Scientist: The target is the autoproteolytic subunit of bacterial translesion error-prone DNA polymerase V.

Target sequence: MKLQLFSTGKELPPQAHPLFADLASCGFPSPAADYVESDLDLHDYCIRHPSATYYLRASGDSMADGSLYNGDLLVVDSAEKPRHGDIVVASMQGEFTVKRLLLTPRLTLQPMNASWSPIYPDPDELDIFGVVTHIIHRPREMY

Starting binder: SREIFEYLDQLERDVAEIISNERQRRRIVRILRAFRTSFERIERAGLPPTEEAREAMYRLLRRKVLEIVDPEDRQEVLRRIDELYEEFVRRLRQ

Computed backbone of the complex, before any changes:
């Protein structure tokens, strides 16, 4: 998939806050980007359920196997029904976490870091809070 | 701010008294603790929780109550969630 770069002339609003990917953290901003001279509204393109969509920033000590990196911005849709292979935000043991959901052959939460073992949760104790619909990775970190 | 943690702590105490089904009670308490942990991490990072983050938590929590809690307890839990949230928001404006 090829991403198209669009200039908005603005950064994300201050209400955008990070969420830690391996130990999911809280940061639920609404998008508030202005768009400049573009036929493509990135917000409208990426977000199907605006009132149910929130952003999380991946952070922490664990690194993904190439699909989720520290500092990545996650677009999370809480109205989307989770499917096999989706990356989801789930709660486990009193913390939010980001995992790949596998439904067959067995309910599995696969860590984003391939070096960590799968988790096989009790279906009655798994709570999913949204499907990660987009991961926005900045190839060069900018501070 | 301490207000979000006071909200979550009071709500945990209230739901423990309202929800009669032990499994449902444990799930809601676990969810409240997950939100608490998330806001603790934001605070330690020097970032105040935004209004949008608090409202997302509020909407997600209500949705989970609708999914998890039996009808007989559900309305009382939702009422407490709403009442405490209204009080919490009011205190932030002061």
């Amino acid at each position: 998939m090829k991403l198209q770069l669009f200039s908005t002339g603005k950064e994300l609003p201050p209400q955008a806050h990070p969420l830690f990917a391996d130990l999911a953290s809280c940061g639920f901003p609404s998008p508030a980007a202005d768009y400049v001279e573009s036929d493509l509204d990135l917000h409208d393109y990426c977000i199907r359920h605006p009132s149910a969509t929130y952003y999380l920033r991946a952070s922490g000590d664990s690194m993904a196997d190439g699909s989720l990196y520290n500092g990545d911005l996650l677009v999370v849709d809480s109205a989307e029904k989770p499917r096999h292979g989706d990356i989801v935000v789930a709660s486990m043991q009193g913390e939010f976490t980001v995992k790949r959901l596998l439904l067959t052959p067995r309910l599995t939460l696969q860590p984003m870091n391939a070096s960590w073992s799968p988790i096989y949760p009790d279906p009655d104790e798994l709570d999913i809070f949204g499907v990660v619909t987009h991961i926005i990775h900045r190839p060069r970190e900018m501070y | 701010s301490r207000e979000i943690f006071e909200y979550l702590d009071q709500l945990e105490r209230d739901v423990a008294e309202i929800i009669s089904n032990e499994r449902q009670r444990r799930r809601i308490v676990r969810i409240l603790r997950a939100f608490r942990t998330s806001f603790e991490r934001i605070e330690r990072a020097g970032l105040p929780p935004t209004e949008e983050a608090r409202e997302a938590m509020y909407r997600l929590l209500r949705r989970k109550v609708l999914e998890i809690v039996d009808p007989e307890d559900r309305q009382e839990v939702l009422r407490r969630i709403d009442e405490l949230y209204e009080e919490f928001v009011r205190r932030l404006r002061q």

Colleague: Every structure and binding outcome here comes from computation, not measurement.

Scientist: What happens with binder mutations F35→D and T50→Q?

Colleague: Computed binding drops sharply, so the starting design remains the current lead. F35, on helix 2, lies against target F96 and F129, while T50 is in a loop without lasting contact. The variant cannot be placed reliably. A charge facing aromatic rings is the likelier cause.

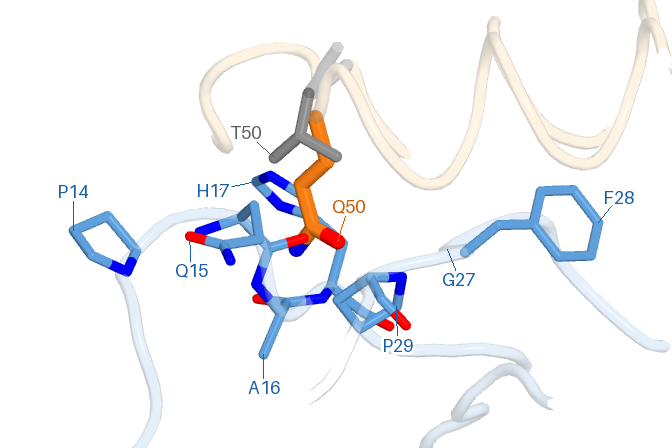
T50→Q overlaid on the earlier pose near target P14, H17 and F28, with the old side chain gray, the new orange and target residues blue. The close-ups each come from a single predicted structure, whose polar contacts are dashed; the discussion ignores those that don't recur across predictions.

Scientist: And R30→N with A45→D?

Colleague: This ranks higher and becomes the current lead. On helix 2, R30 rests on target E125, whereas N30 only grazes Q93, G94 and E125. Neither residue at 45 holds a contact. The binder repositions, its R26 reaching target E125, but the contacts don't clearly explain the gain.

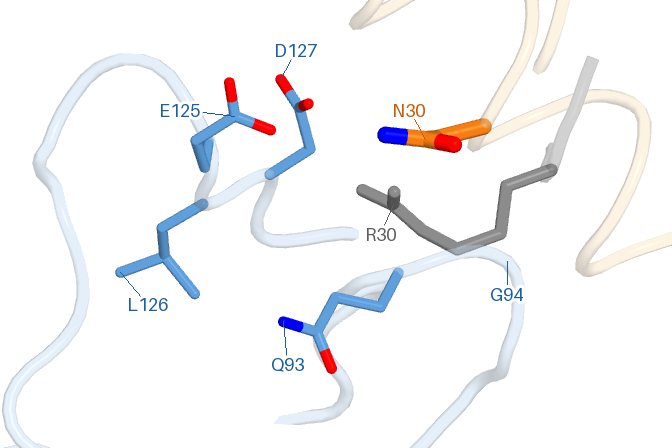
R30→N beside target Q93, G94 and E125.

Scientist: How about E52→F and K64→L on helix 3?

Colleague: The variant ranks far lower, with no dependable placement. E52 has no stable contact, but K64 hydrogen-bonds to the target's I128 backbone and leans on F129. Leucine's side chain cannot donate that bond, which may explain the loss.

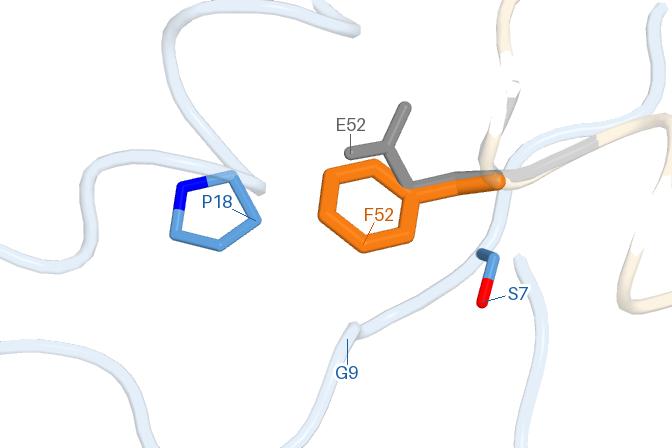
E52→F overlaid on the earlier pose near target S7, G9 and P18.

Scientist: What do R33→E and F35→Q do?

Colleague: Computed binding falls steeply. Either residue at 33 just brushes target G94. Q35 keeps target F96 but loses F129, and the binder moves, pulling its R26 and R27 away from target E125 and D124. Together with the aspartate variant, this suggests 35 needs a large nonpolar side chain.

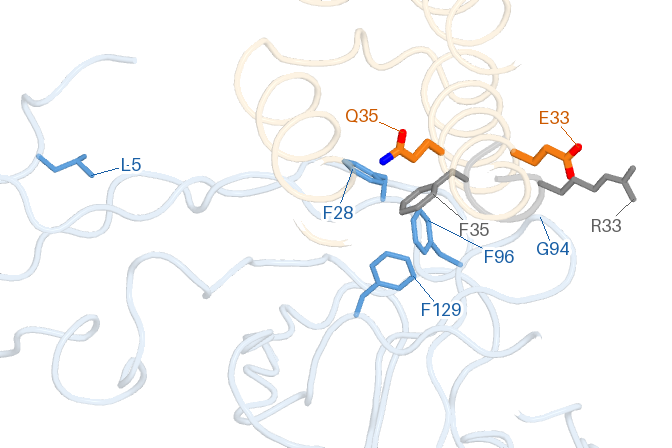
F35→Q and R33→E with target G94, F96 and F129.

Scientist: What about R44→E and R59→H?

Colleague: The ranking is essentially unchanged, and the lead stays. Neither arginine engages the target steadily, nor does E44, and H59 only skims target Y54. These peripheral positions seem tolerant, even of a charge reversal at 44.

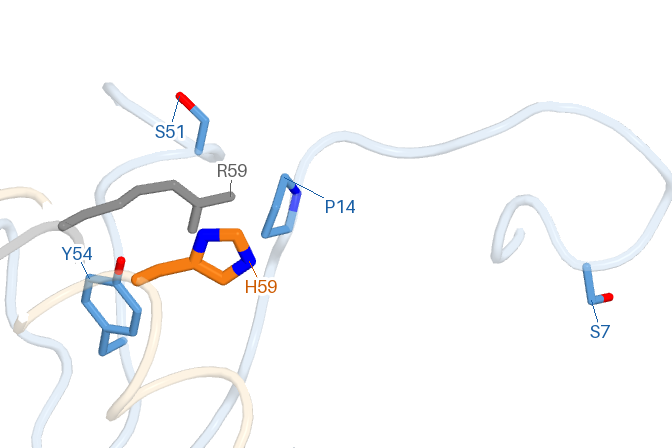
R59→H near target S51 and Y54.

Scientist: And S38→M with A56→T?

Colleague: Computed binding goes up, making this the current lead. On helix 2, S38 hardly reaches target F96, while M38 nestles against L3, L5 and F96. On helix 3, T56 meets target Y54, where alanine has no firm contact. Both plausibly bury more nonpolar surface, so neither gets sole credit.

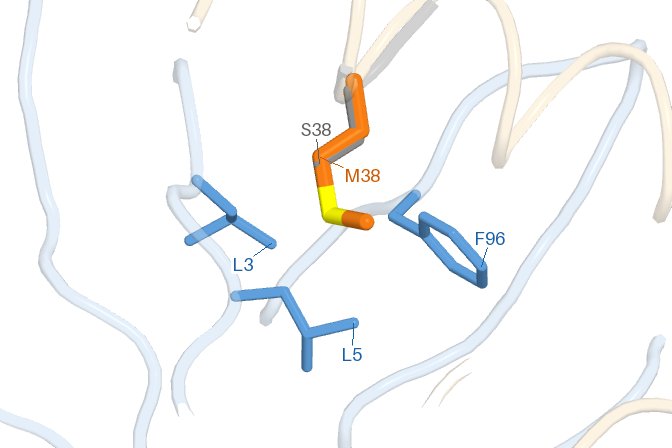
S38→M with target L3, L5 and F96.

Scientist: How do R27→Q and L60→F fare?

Colleague: They rank much lower. R27, on helix 2, forms a salt bridge with target D127 and hydrogen-bonds to the D124 backbone. Neutral glutamine keeps only the hydrogen bond. L60, on helix 3, spans target Y54 and F129, but F60 retains just F129, from which binder I31 and K64 withdraw. Lost charge and awkward bulk could both contribute.

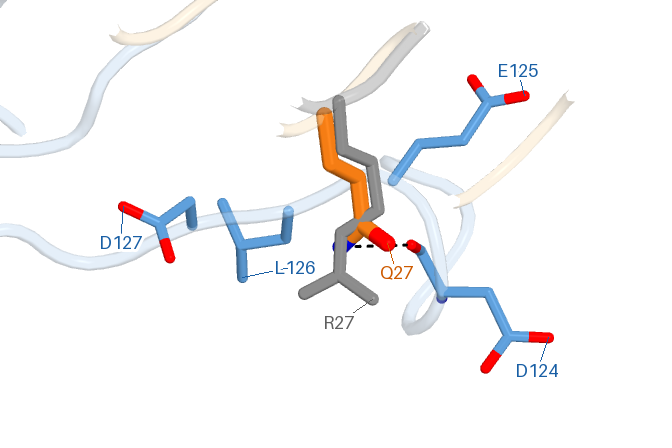
R27→Q beside target D124 and D127.

Scientist: Suppose R27→N comes with N30→K?

Colleague: Computed binding goes down a long way. N27 keeps the bond to target D124's backbone but loses the D127 salt bridge. K30 makes a bridge to target E125, yet the binder shifts, and its M38 and A53 leave target L5. A nearby charge pair apparently cannot substitute for the arginine.

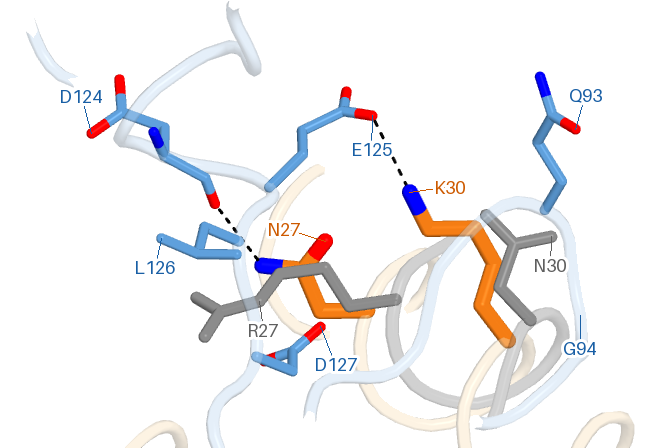
R27→N and N30→K with target D124, E125 and D127.

Scientist: What comes of T56→W and R63→H?

Colleague: That pair ranks lower. W56 touches target L5 as well as Y54, but the binder shifts, separating its M38 from L5 and its F35 from target F129. H63, on helix 3, loses arginine's hydrogen bonds to target S78. Tryptophan may crowd its neighbours, though its effect isn't isolated.

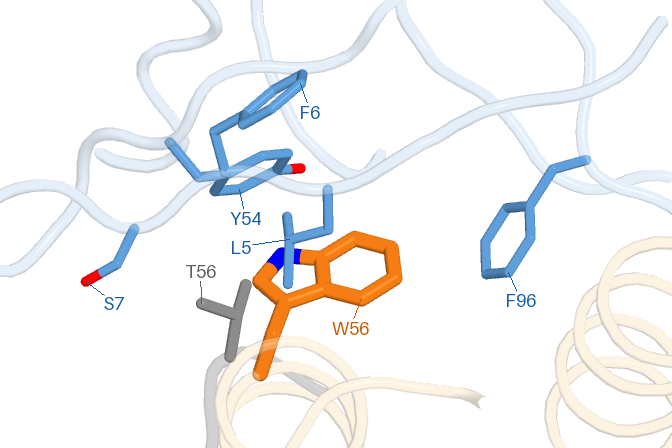
T56→W near target L5 and Y54.

Scientist: And R27→K with K64→N?

Colleague: Computed binding declines. K27 preserves the charge but merely grazes target D124, L126 and D127, suggesting that arginine's reach and branched hydrogen-bonding tip matter. The shorter N64 stays on target F129 without bonding to the I128 backbone. Binder I31 also loses target D127 and F129.

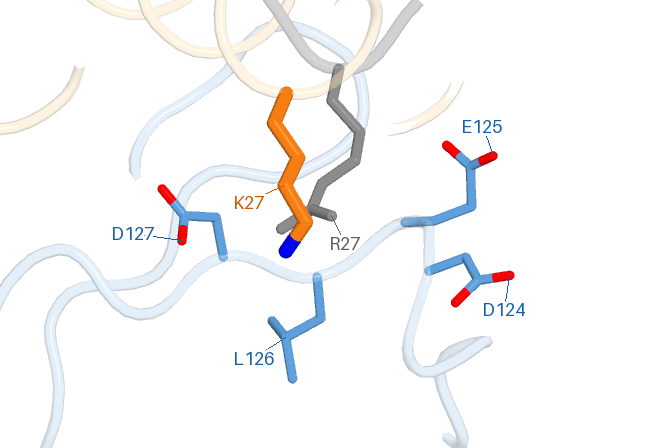
R27→K beside target D124, L126 and D127.

Scientist: What about R23→K and M38→R?

Colleague: The variant ranks below the lead. On helix 2, K23 preserves arginine's salt bridge to target D124. R38, however, abandons target L3 and L5 and scarcely meets F96, and the binder shifts. A charge in that greasy patch is the probable problem.

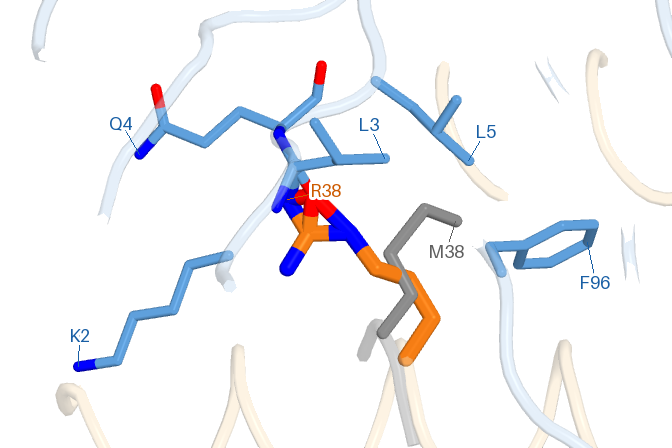
M38→R with target L3, L5 and F96.

Scientist: How about I31→T and I68→N?

Colleague: Computed binding goes down. I31, on helix 2, covers target D127 and F129; the smaller, more polar threonine keeps only F129. Position 68 brushes target D127 either way. The binder resettles with new polar contacts, but its F35 and L60 leave F129, so thinner packing around that ring may be the cost.

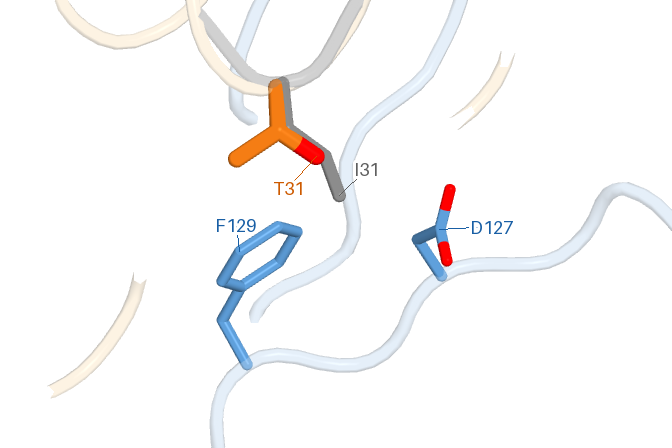
I31→T with target D127 and F129, the old binder overlaid on the new pose.

Scientist: And A34→F with M57→L?

Colleague: It ranks far below the lead. A34 sits snugly against target G94, E95 and F96, its backbone hydrogen-bonded to G94's. F34 reaches F96 and F129 but loses that bond, while binder F35 and M38 come off F96. Position 57 loses only a faint touch on target L5. The ring probably holds helix 2 too far out.

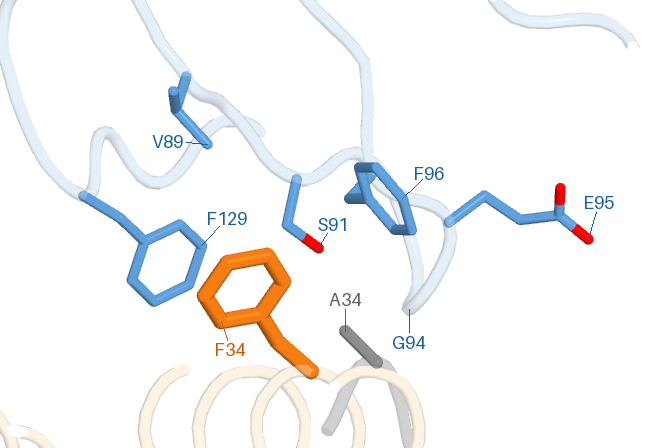
A34→F among target G94, E95, F96 and F129.

Scientist: What do R27→S and R33→H give?

Colleague: Lower computed binding. H33 settles against target G94, but little S27 gives up the D124 backbone bond and the D127 salt bridge. Every replacement at 27 loses that bridge and ranks lower, which points to arginine, although each comes with a second mutation.

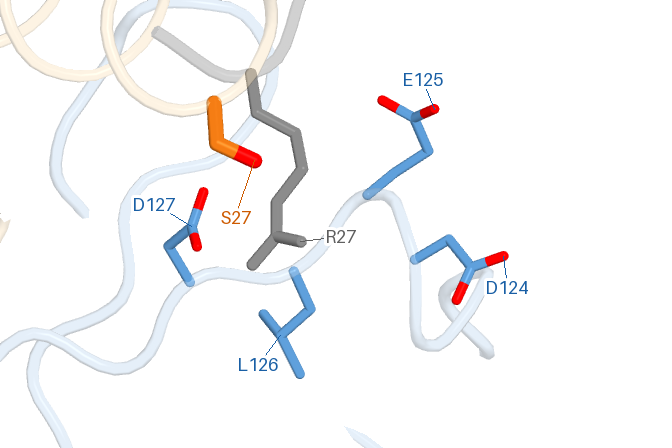
R27→S beside target D124 and D127.

Scientist: What about I42→M and E52→G?

Colleague: This ranks higher and takes over as the current lead. On helix 2, I42 contacts target Q4, while flexible M42 reaches both Q4 and L5. Binder F39 also joins L5. G52 largely gives up the contact E52 has by now made with target S7. Better coverage of L5 is a plausible reason, though glycine may contribute.

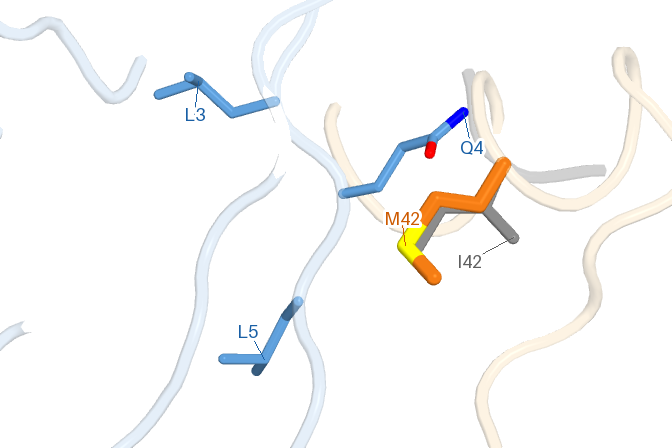
I42→M with target L3, Q4 and L5.

Scientist: And L60→V with K64→R?

Colleague: Computed binding drops heavily. The shorter V60 keeps target F129 but loses Y54. R64 stays on F129, trading the I128 backbone bond for a salt bridge with target D127, and binder F35 leaves F129. Both positions seem to need a precise fit, even among similar residues.

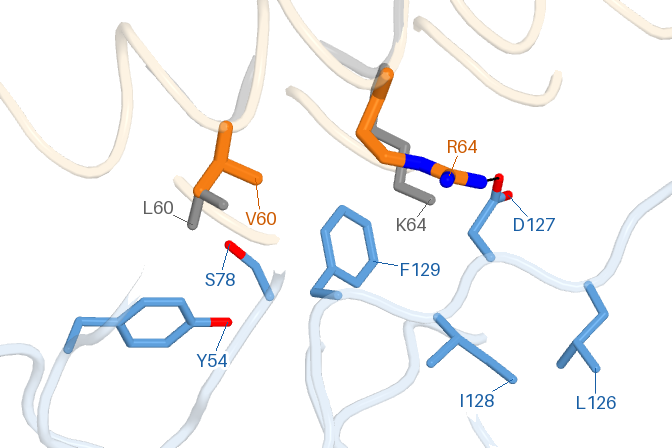
K64→R and L60→V with target Y54, D127, I128 and F129.

Scientist: How do L61→I and R63→Q compare?

Colleague: They rank about level, so the lead stands. Position 61 makes no steady contact either way. Q63 loses arginine's hydrogen bonds to target S78, which therefore look dispensable. That makes tryptophan the likelier cause in the earlier T56→W, R63→H variant.

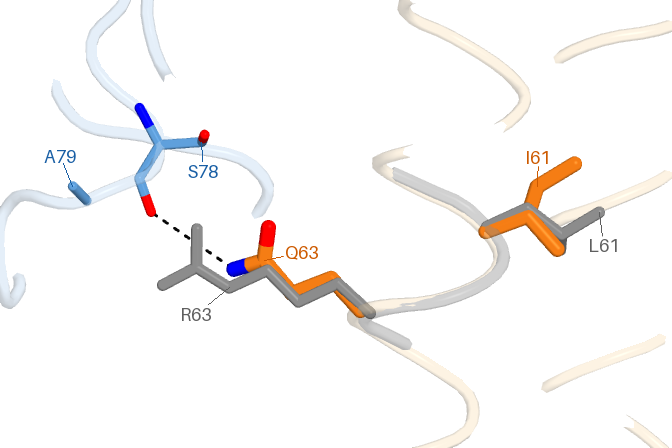
R63→Q and L61→I with target S78 and A79.

Scientist: What happens with I31→R and L47→M?

Colleague: Computed binding falls substantially. R31 stays on target F129 and forms a salt bridge with D127, but binder R27 loses its hold on target D124. Loop position 47 remains marginal, near target Q4. Despite new hydrogen bonds elsewhere, a long charged residue at 31 seems to disrupt its neighbour.

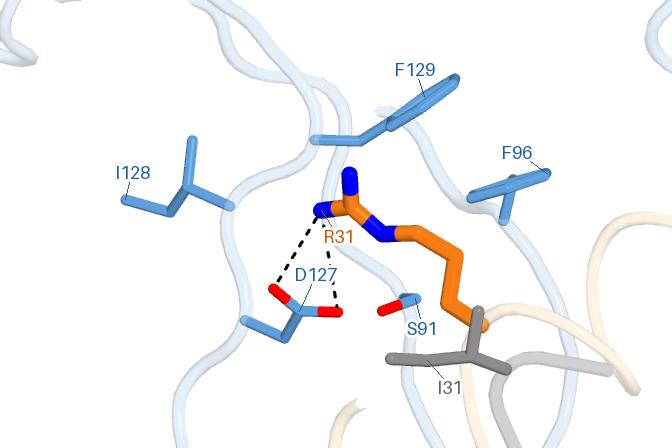
I31→R among target F96, D127 and F129.

Scientist: Which design comes out best?

Colleague: The one carrying R30→N, S38→M, I42→M, A45→D, E52→G and A56→T. It ranks far above the start, with a confidently predicted interface in which binder D45 also forms a salt bridge with target K2.

Final binder: SREIFEYLDQLERDVAEIISNERQRRRIVNILRAFRTMFERMERDGLPPTEGARETMYRLLRRKVLEIVDPEDRQEVLRRIDELYEEFVRRLRQ

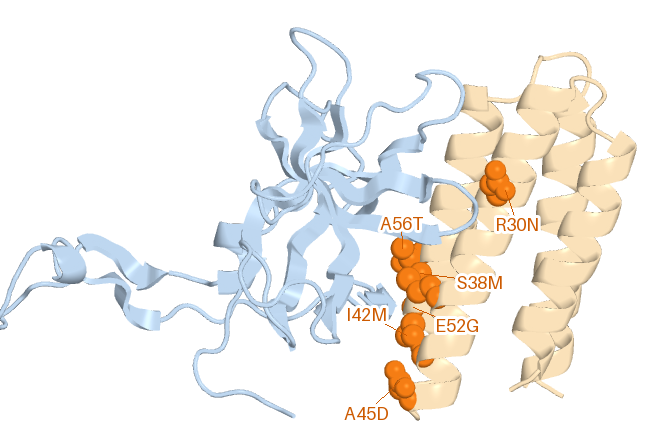
The whole final complex, target pale blue and binder pale orange, with side chains that differ from the start as orange spheres.

Scientist: So what does this target want from a binder?

Colleague: The predictions favor well-fitted nonpolar side chains over the target's strands: binder I31, F35 and L60 around target F129, F96 and Y54, methionines at 38 and 42 toward target L5, and modest T56 against L5 and Y54. Small A34 lets the backbone bond to target G94.

At the edge, they favor binder R27 engaging target D124 and D127, a positive residue at 23 for D124, and K64 bonding to the target's I128 backbone. Binder positions 44, 59, 61 and 63 look more forgiving.

They disfavor polar or charged residues at 31, 35 and 38, large rings at 34 and 56, resizing L60, and new salt bridges that cost existing backbone bonds. Since the mutations come in pairs, each single-position preference remains an inference.